# A helical minibinder against a clostridial polymerase/histidinol phosphatase domain protein

Our starting design is a 76-residue minibinder that rests its second and third helices against the target, a polymerase/histidinol phosphatase N-terminal domain-containing protein from Clostridia. Nothing here is measured: every structure and every outcome is a computed prediction.

Target sequence: MKDLLDSHTHSIVSGHAYSSMNEMIAAAVEKKLSLLAITEHAPAMDGSCQKLYFKNLKILPRKRGDLWTLFGAELNILNKEGEVDLDGDVLKEVDVAIASIHPPTYHSASNAEDNTTAYIRAMSNPCINIIGHPDDGRYPVNYGELVRAAKAYHVLLEVNNSSFLPTSSRTDTRDNCRAMLEECMRYQAPVIINSDAHADFQVGAHEEAWKLIHEMEFPEELIANTSLDLYFSYLNYNPLFTL

Starting binder sequence: MTEEEMEALVEMFLELFRKLLEESLKNGGKPKDLKMLRFRFPRRVRRVASEHGLSAEFMYRWAERAEEIYFEFARR

Predicted complex (target, then binder):
Amino acid sequence: MKDLLDSHTHSIVSGHAYSSMNEMIAAAVEKKLSLLAITEHAPAMDGSCQKLYFKNLKILPRKRGDLWTLFGAELNILNKEGEVDLDGDVLKEVDVAIASIHPPTYHSASNAEDNTTAYIRAMSNPCINIIGHPDDGRYPVNYGELVRAAKAYHVLLEVNNSSFLPTSSRTDTRDNCRAMLEECMRYQAPVIINSDAHADFQVGAHEEAWKLIHEMEFPEELIANTSLDLYFSYLNYNPLFTL
Amino acid sequence: MTEEEMEALVEMFLELFRKLLEESLKNGGKPKDLKMLRFRFPRRVRRVASEHGLSAEFMYRWAERAEEIYFEFARR
Repeated sequence: MKDLLDSHTHSIVSGHAYSSMNEMIAAAVEKKLSLLAITEHAPAMDGSCQKLYFKNLKILPRKRGDLWTLFGAELNILNKEGEVDLDGDVLKEVDVAIASIHPPTYHSASNAEDNTTAYIRAMSNPCINIIGHPDDGRYPVNYGELVRAAKAYHVLLEVNNSSFLPTSSRTDTRDNCRAMLEECMRYQAPVIINSDAHADFQVGAHEEAWKLIHEMEFPEELIANTSLDLYFSYLNYNPLFTL
Repeated sequence: MTEEEMEALVEMFLELFRKLLEESLKNGGKPKDLKMLRFRFPRRVRRVASEHGLSAEFMYRWAERAEEIYFEFARR
């Protein structure tokens, strides 16, 4: 099974990441990835990129040799209404948008009903392509409802490798990710494996996520990492077909 | 939008999806081609639904019935 991509990475401009854009790209080339997406934290995250950064991504090449180099945002879901911290006119300029709940930027009480609603409301935004790390037990989720909605709205659910590392502050992540993956098999909803890299040595670090995928015998045809065509079918940017 | 209008629109997209799957098989389409339609066509439906302000209920009905149609074709 070939892992072609990493679609959730942060460079030094996210404020708590430690490599330049070129260092991240060099790491992707060394790892022989076919695609890297650099997805900086959006404005609500302290010290991260502001609106103009995202509006000017158009100047960057989207292919460097054999490597696709995409540029996007990891949006903060701000509240149970599913509001995010960049609007549609900016989001039309990025290649990929991830929406995630983060403790410093989520301003609603945490409970399963409201957290699930927040994610589903975010999915109704047509510019959002991926729900990031919905595995954190501090933000419980009804995974049947989440996955049903992700399938219906055509949004990828992330299996985030950093959630399984000892440095993670997220809780109960393996059990929650198993629950999500069970529902993804039931609803035939694709997933994406990402590193959430904050330094170049973490680019393509998907080992813990793949262990869980293999333990569950999760079907390869539902994993975006195995097919660029599958991956691009979830993005607004699609160089592979015109439909 | 009324219930009747929503149901008619769901059926219109399902008929188009079915036609595309049928054409793919008749043109010597491989299982990979059916899998690509399985994901590429829903991308288009999401864009159209958003442009016309279609509801969550439309998305659920369309998507779930579309999967049923896909598996009918995958089984032959």

In what follows, positions up to 76 are the binder's, and all higher numbers are the target's. On helix 2, F39 sits among target P190, L230 and Y234, R40 forms a salt bridge with D229, and R43 and R46 hydrogen-bond to the backbone of target loops. Helix 3 lies along a target helix, with M59, Y60 and A63 around A152, while E64 and E67 pair with R148 and K151.

## The faces of helices 2 and 3

We begin with R to W at position 40, Y to Q at 60 and E to L at 67. This mutant is predicted to bind far worse than the start. It has no reliable pose, so we can only consider what it gives up: salt bridges to target D229 and K151, and an aromatic ring against R148, A149 and A152. Any of these could matter.

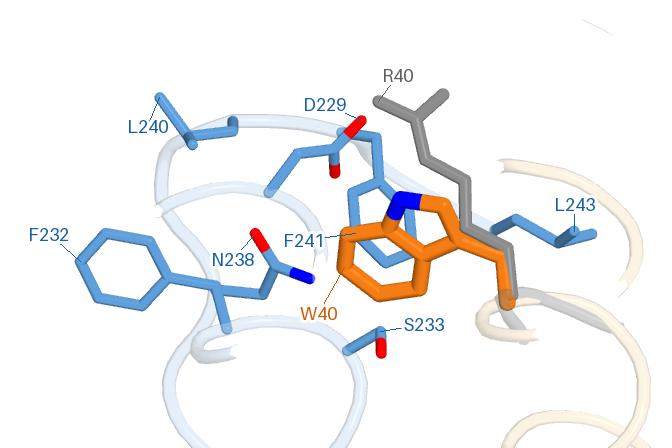
R to W at 40, overlaid on the earlier pose near target D229, F241 and L243, with the old side chain gray, the new one orange and target residues blue. In every panel, a dashed line is a polar contact in that particular model; some don't hold up in repeat predictions, and the text doesn't count them.

Again from the start, we swap M to Q at position 36, R to Q at 38 and R to E at 43. The combination is predicted to be strongly deleterious. Q36 lies against target F241 instead of D229, Q38 loses the hydrogen bond to Q188, and R40 loses its salt bridge. E43 only grazes the target, plausibly because a carboxylate cannot donate hydrogen bonds to backbone carbonyls as arginine does.

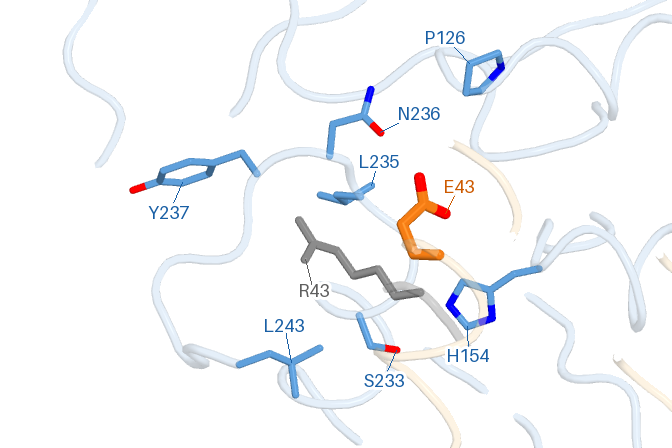
R to E at 43, with target H154, S233, L235 and N236.

Next come M to K at position 36 and A to S at 63. This mutant outperforms the start in silico and becomes the best design so far. Both residues keep their partners, target D229 and A152, and R46 adds contact with H154. A lysine near an aspartate may be favorable, although no salt bridge appears, and we cannot credit either swap alone.

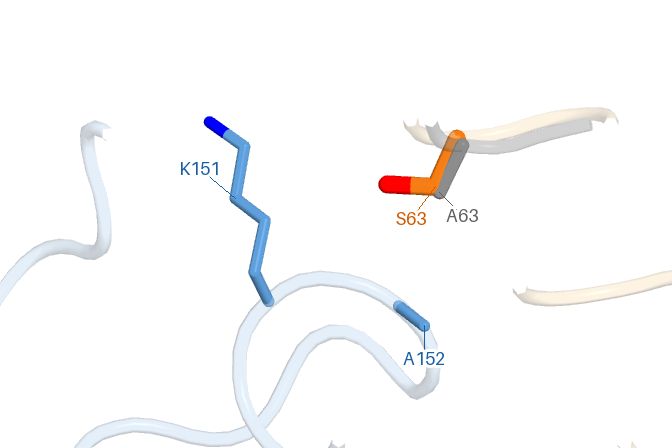
A to S at 63, beside target K151 and A152.

To that design we add E to N at position 11, K to R at 35 and A to L at 56. These swaps are predicted to improve binding, and all are carried into the new best design so far. Position 11 makes no lasting target contact, and 35 still just brushes E221. Where alanine scarcely reached target Y153, however, L56 rests against it, and R43 gains contact with N238. The added hydrophobic contact is a plausible cause, though it is not isolated.

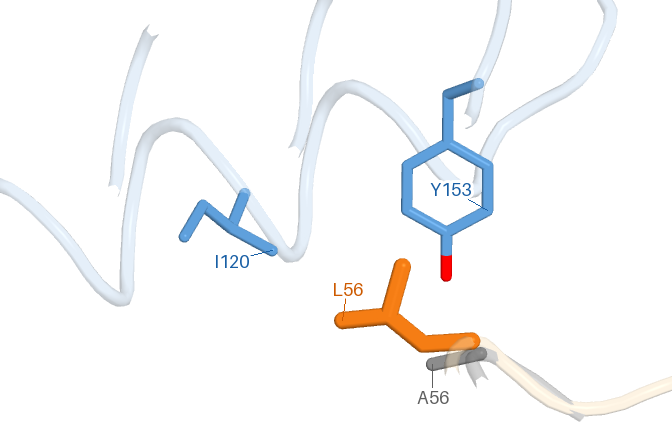
A to L at 56, with target I120 and Y153.

## The target's loops and the helix beside them

Now we try P to I at position 42, R to Q at 46 and E to S at 64. The mutant underperforms the best design so far by a wide margin in silico. I42 still meets target H154, but the pose shifts. R46 hydrogen-bonded to the backbone of M123, N125, P126, I128 and Y153, and the shorter glutamine keeps only the bond to Y153. S64 loses the salt bridge to R148, and F39 its backbone bond to H154.

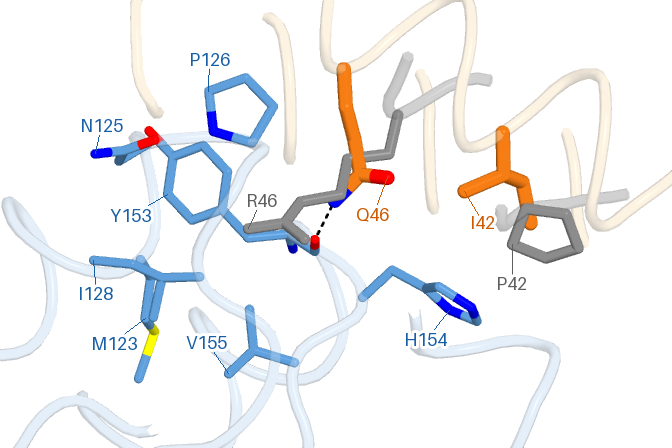
R to Q at 46 and P to I at 42, with target N125, P126, Y153 and H154.

Take R to L at position 40, R to K at 44 and L to F at 56. Together they are predicted to impair binding. L40 retains arginine's contact with target F241 and L243 but cannot bridge to D229, which K36 now does. K44 remains peripheral, F56 spreads onto A149 and A152, and R43 loses its hold on N238, F241 and L243. The new contacts apparently do not make up for the old.

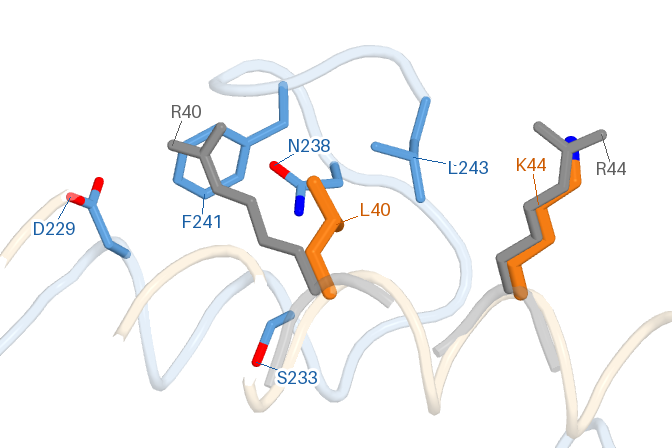
R to L at 40 and R to K at 44, near target D229, F241 and L243.

On helix 3, we swap E to A at position 64, E to K at 67 and F to M at 71. The predicted effect is severely deleterious, and the binder finds no convincing placement. The glutamates that paired with target R148 and K151 are gone, as is the ring against Q188. A lysine facing K151 would probably add repulsion.

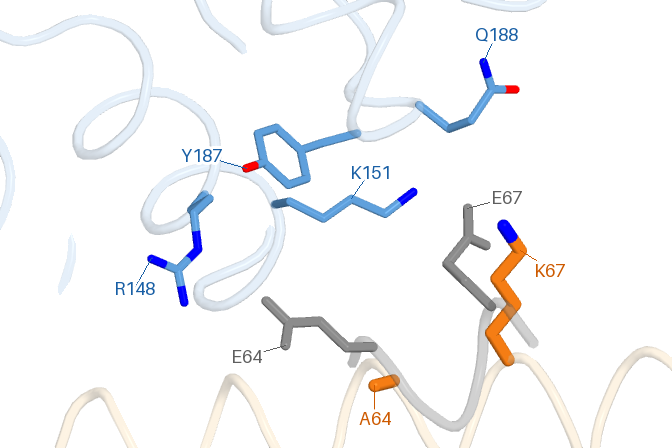
E to K at 67 and E to A at 64, with target R148, K151 and Q188.

The next mutant has K to S at position 36, R to L at 43 and S to I at 50. It is predicted to be neutral, and we keep the best design so far. L43 gives up arginine's backbone hydrogen bonds and lies against target H154 and S233. Meanwhile S36 hydrogen-bonds to D229, and I50 covers S124 as well as P126. Gains may offset losses, but either way R43 is replaceable in this setting.

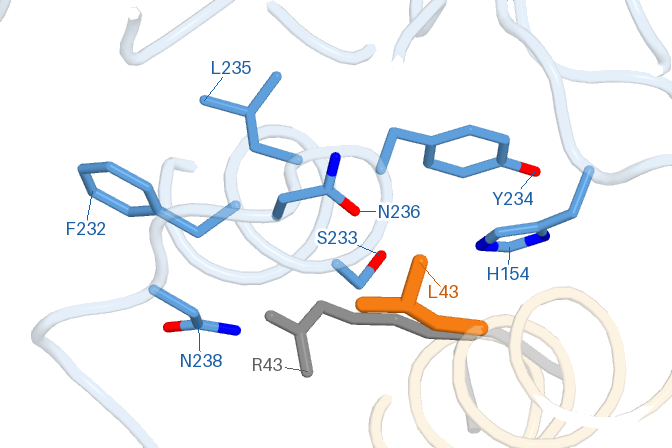
R to L at 43, with target H154, S233 and N236.

Consider L to F at position 56, E to R at 64 and E to L at 67. This mutant is predicted to bind much worse. With no dependable pose, we cannot say how F56 meets target Y153. Both helix 3 salt bridges are again removed, and an arginine replaces the partner of R148, so a charge mismatch is a reasonable suspicion.

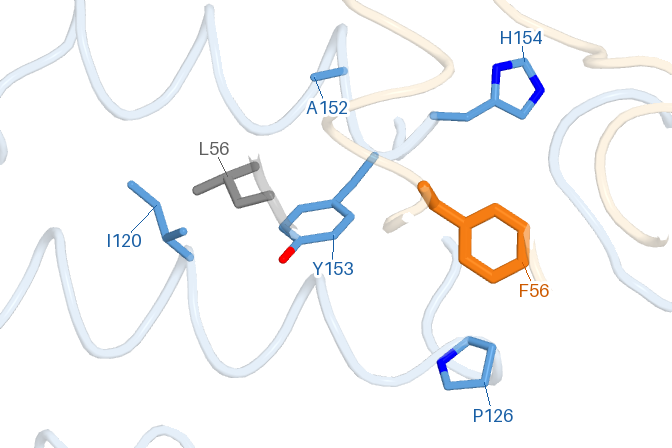
L to F at 56, overlaid on the earlier pose near target I120, A152 and Y153.

We turn to R to Q at position 38 and Y to F at 60. The pair is predicted to be deleterious. F60 keeps tyrosine's contacts with target R148, A149 and A152. Q38 removes a positive charge near K151, which might seem helpful, but it also loses the hydrogen bond to Q188, and R43 loses contacts around N238 and L243. The bond to Q188 may outweigh the repulsion, though the missing tyrosine hydroxyl could also count.

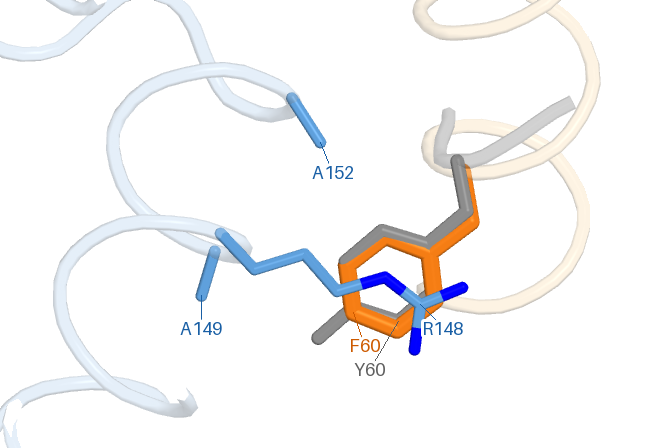
Y to F at 60, against target R148, A149 and A152.

Here we have R to I at position 43, L to V at 56 and E to Q at 67. The mutant underperforms in silico. I43 only skims the target loop that arginine bonded to, while V56 still reaches Y153. Q67 touches Q188 and trades the salt bridge to K151 for a hydrogen bond. Since leucine at 43 was tolerated in other company, losing arginine need not be the explanation.

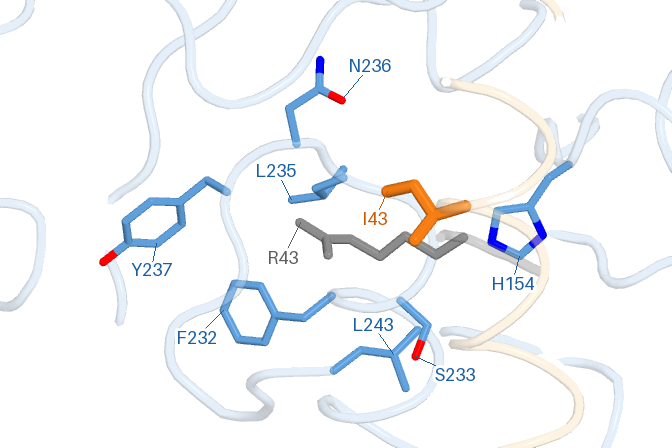
R to I at 43, with target H154, S233, L235 and N236.

## Around target R148, K151 and H154

With R to N at position 47 and E to Y at 67, binding is predicted to be greatly impaired. R47 hardly touched target N236, so N47 gives up little. Y67 leaves K151 for Q188, and F39 loses contact with H154 and Y234. The lost charge pair looks the likelier cause, with the bulky ring perhaps disturbing the fit nearby.

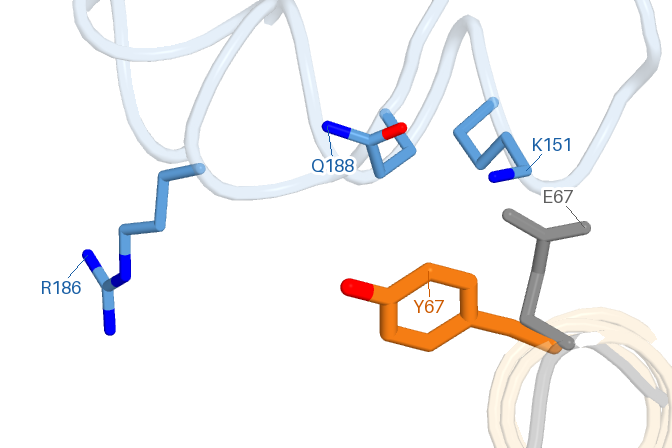
E to Y at 67, with target K151, R186 and Q188.

Now take F to L at position 41 and R to L at 46. This mutant is predicted to bind far worse, and no trustworthy pose emerges. F41 made only glancing contact with target L243, whereas R46 tied into the backbone around P126 and Y153. Leucine's side chain cannot make those bonds, which points toward position 46, although F41 might also support the binder's own fold.

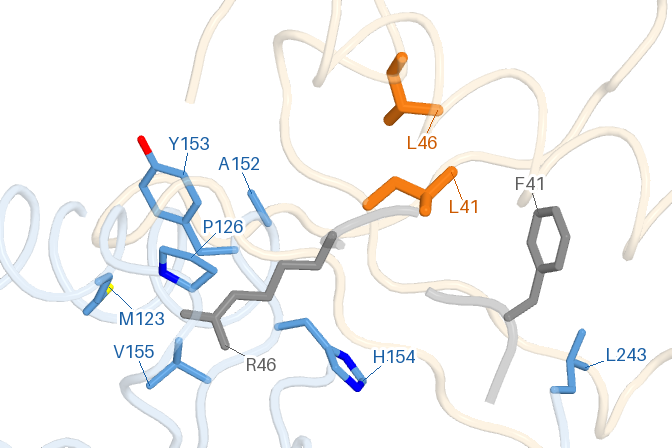
R to L at 46 and F to L at 41, overlaid on the earlier pose near target P126, Y153, H154 and L243.

Swapping E to K at position 64 and F to I at 71 is predicted to be highly deleterious. Neither new residue holds a target contact, so the salt bridge to R148 and the ring against Q188 both disappear. E67 is retained, which suggests that it cannot secure this stretch of helix alone.

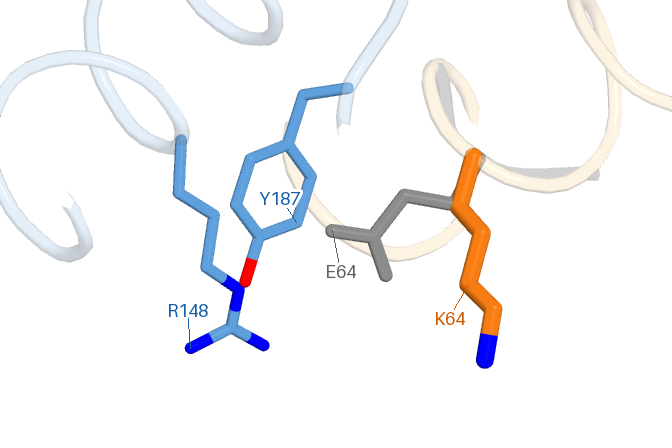
E to K at 64, near target R148 and Y187.

Next, R to K at position 44 and R to A at 47 leave predicted binding essentially unchanged, and they are not carried forward. These arginines merely brushed target L243 and N236. K44 does the same and A47 makes no steady contact. Despite small losses at F39 and R43, both positions appear tolerant, so the earlier swaps at 44 and 47 were probably not the main trouble.

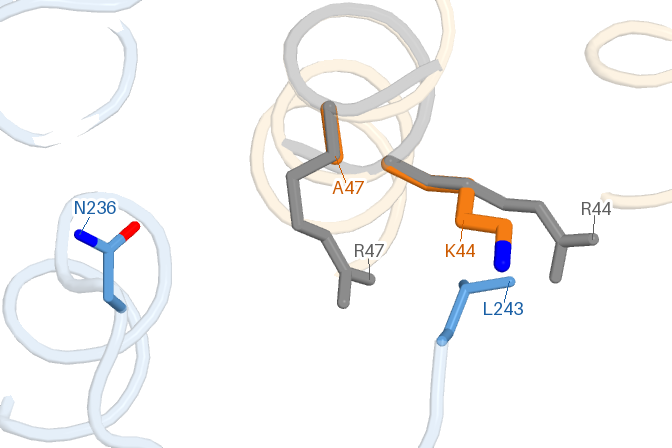
R to K at 44 and R to A at 47, with target N236 and L243.

Another mutant combines F to Y at position 39, M to W at 59 and E to M at 64. It underperforms badly in silico. Y39 keeps all of phenylalanine's partners, and W59 still lies on target A152 and Y153, but M64 has no hold on R148. That lost salt bridge fits the other results at 64, though a buried hydroxyl or an oversized ring could contribute.

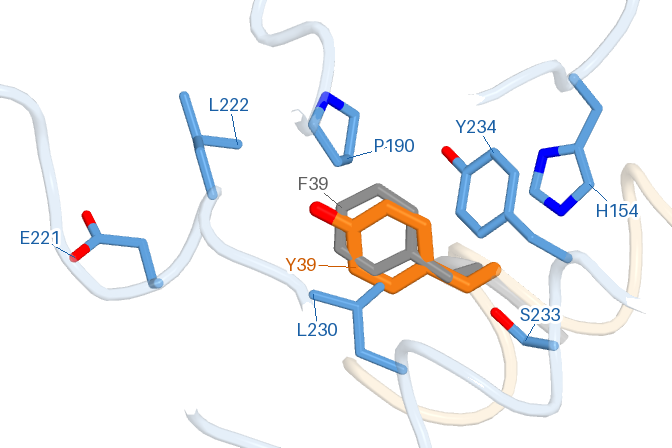
F to Y at 39, among target H154, P190, L230 and Y234.

We then try R to Y at position 35, F to W at 41 and E to Q at 67. The mutant is predicted to bind worse. Y35 gains a hydrogen bond to target S227 and contact with L230, while W41 has no stable target contact. K36 comes off D229, and F39 off Y234. Q67 again hydrogen-bonds to K151, and a neutral amide may be only a partial substitute for the charge.

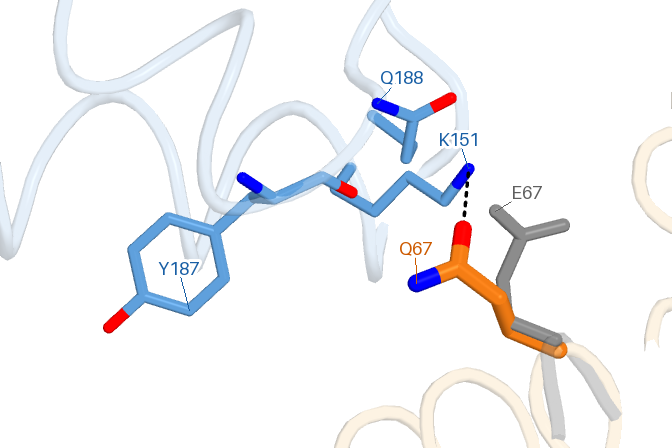
E to Q at 67, with target K151, Y187 and Q188.

The swaps P to L at position 42 and R to Q at 43 are predicted to impair binding. Both new residues touch target H154, and Q43 bonds to the backbone of S233 instead of L235, N236 and L243. F39 loses its backbone bond to H154, and R38 its bond to Q188. Both losses also accompanied isoleucine at 42, hinting that a bulkier residue there unsettles its neighbors.

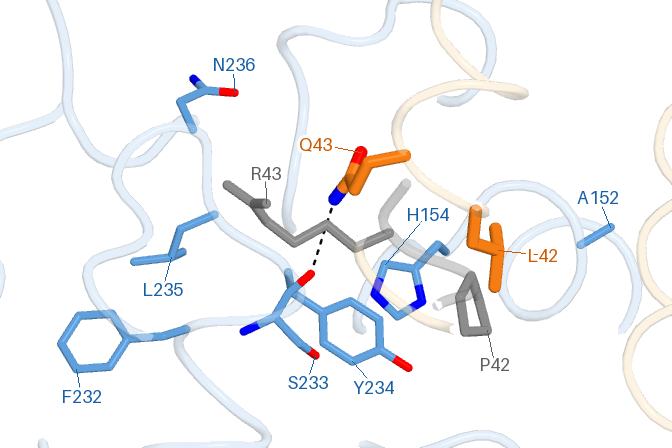
R to Q at 43 and P to L at 42, with target H154, S233 and N236.

## The whole interface

The best design overall carries E to N at 11, K to R at 35, M to K at 36, A to L at 56 and A to S at 63. It is predicted to bind far better than the start, with a confidently modelled interface.

Final binder sequence: MTEEEMEALVNMFLELFRKLLEESLKNGGKPKDLRKLRFRFPRRVRRVASEHGLSLEFMYRWSERAEEIYFEFARR

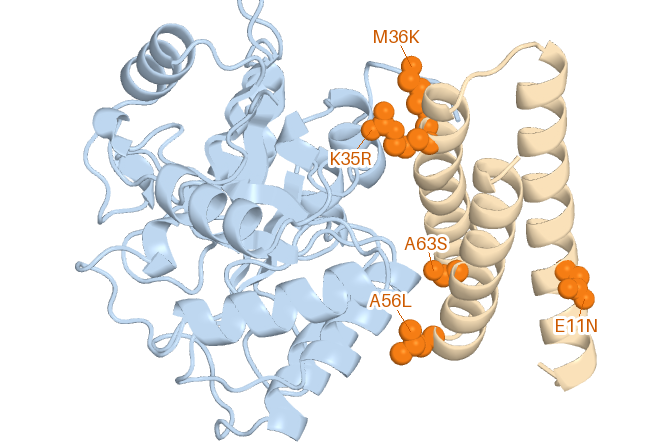
The final complex, with the target pale blue, the binder pale orange and side chains that differ from the start as orange spheres.

So what does this target want? Because swaps always come in groups, we infer its preferences from patterns. The predictions favor glutamates at binder positions 64 and 67, facing target R148 and K151, and arginine at 46, reaching the loop backbone around P126 and Y153. Every mutant that alters 46 or 64 is predicted to bind far worse, and glutamine at 67 accompanies milder setbacks than leucine, lysine or tyrosine.

The predictions also favor keeping F39 in its hydrophobic pocket, P42 beside H154, R40 paired with D229, and R38 and F71 against Q188. Over target A152 and Y153, they support L56, M59, Y60 and a small residue at 63. Arginine suits 43, although leucine is tolerated alongside S36 and I50, and positions 44 and 47 look permissive. What they caution against is neutralizing or reversing the helix 3 glutamates, shortening R46, putting an acid at 43, or adding bulk at the expense of a salt bridge.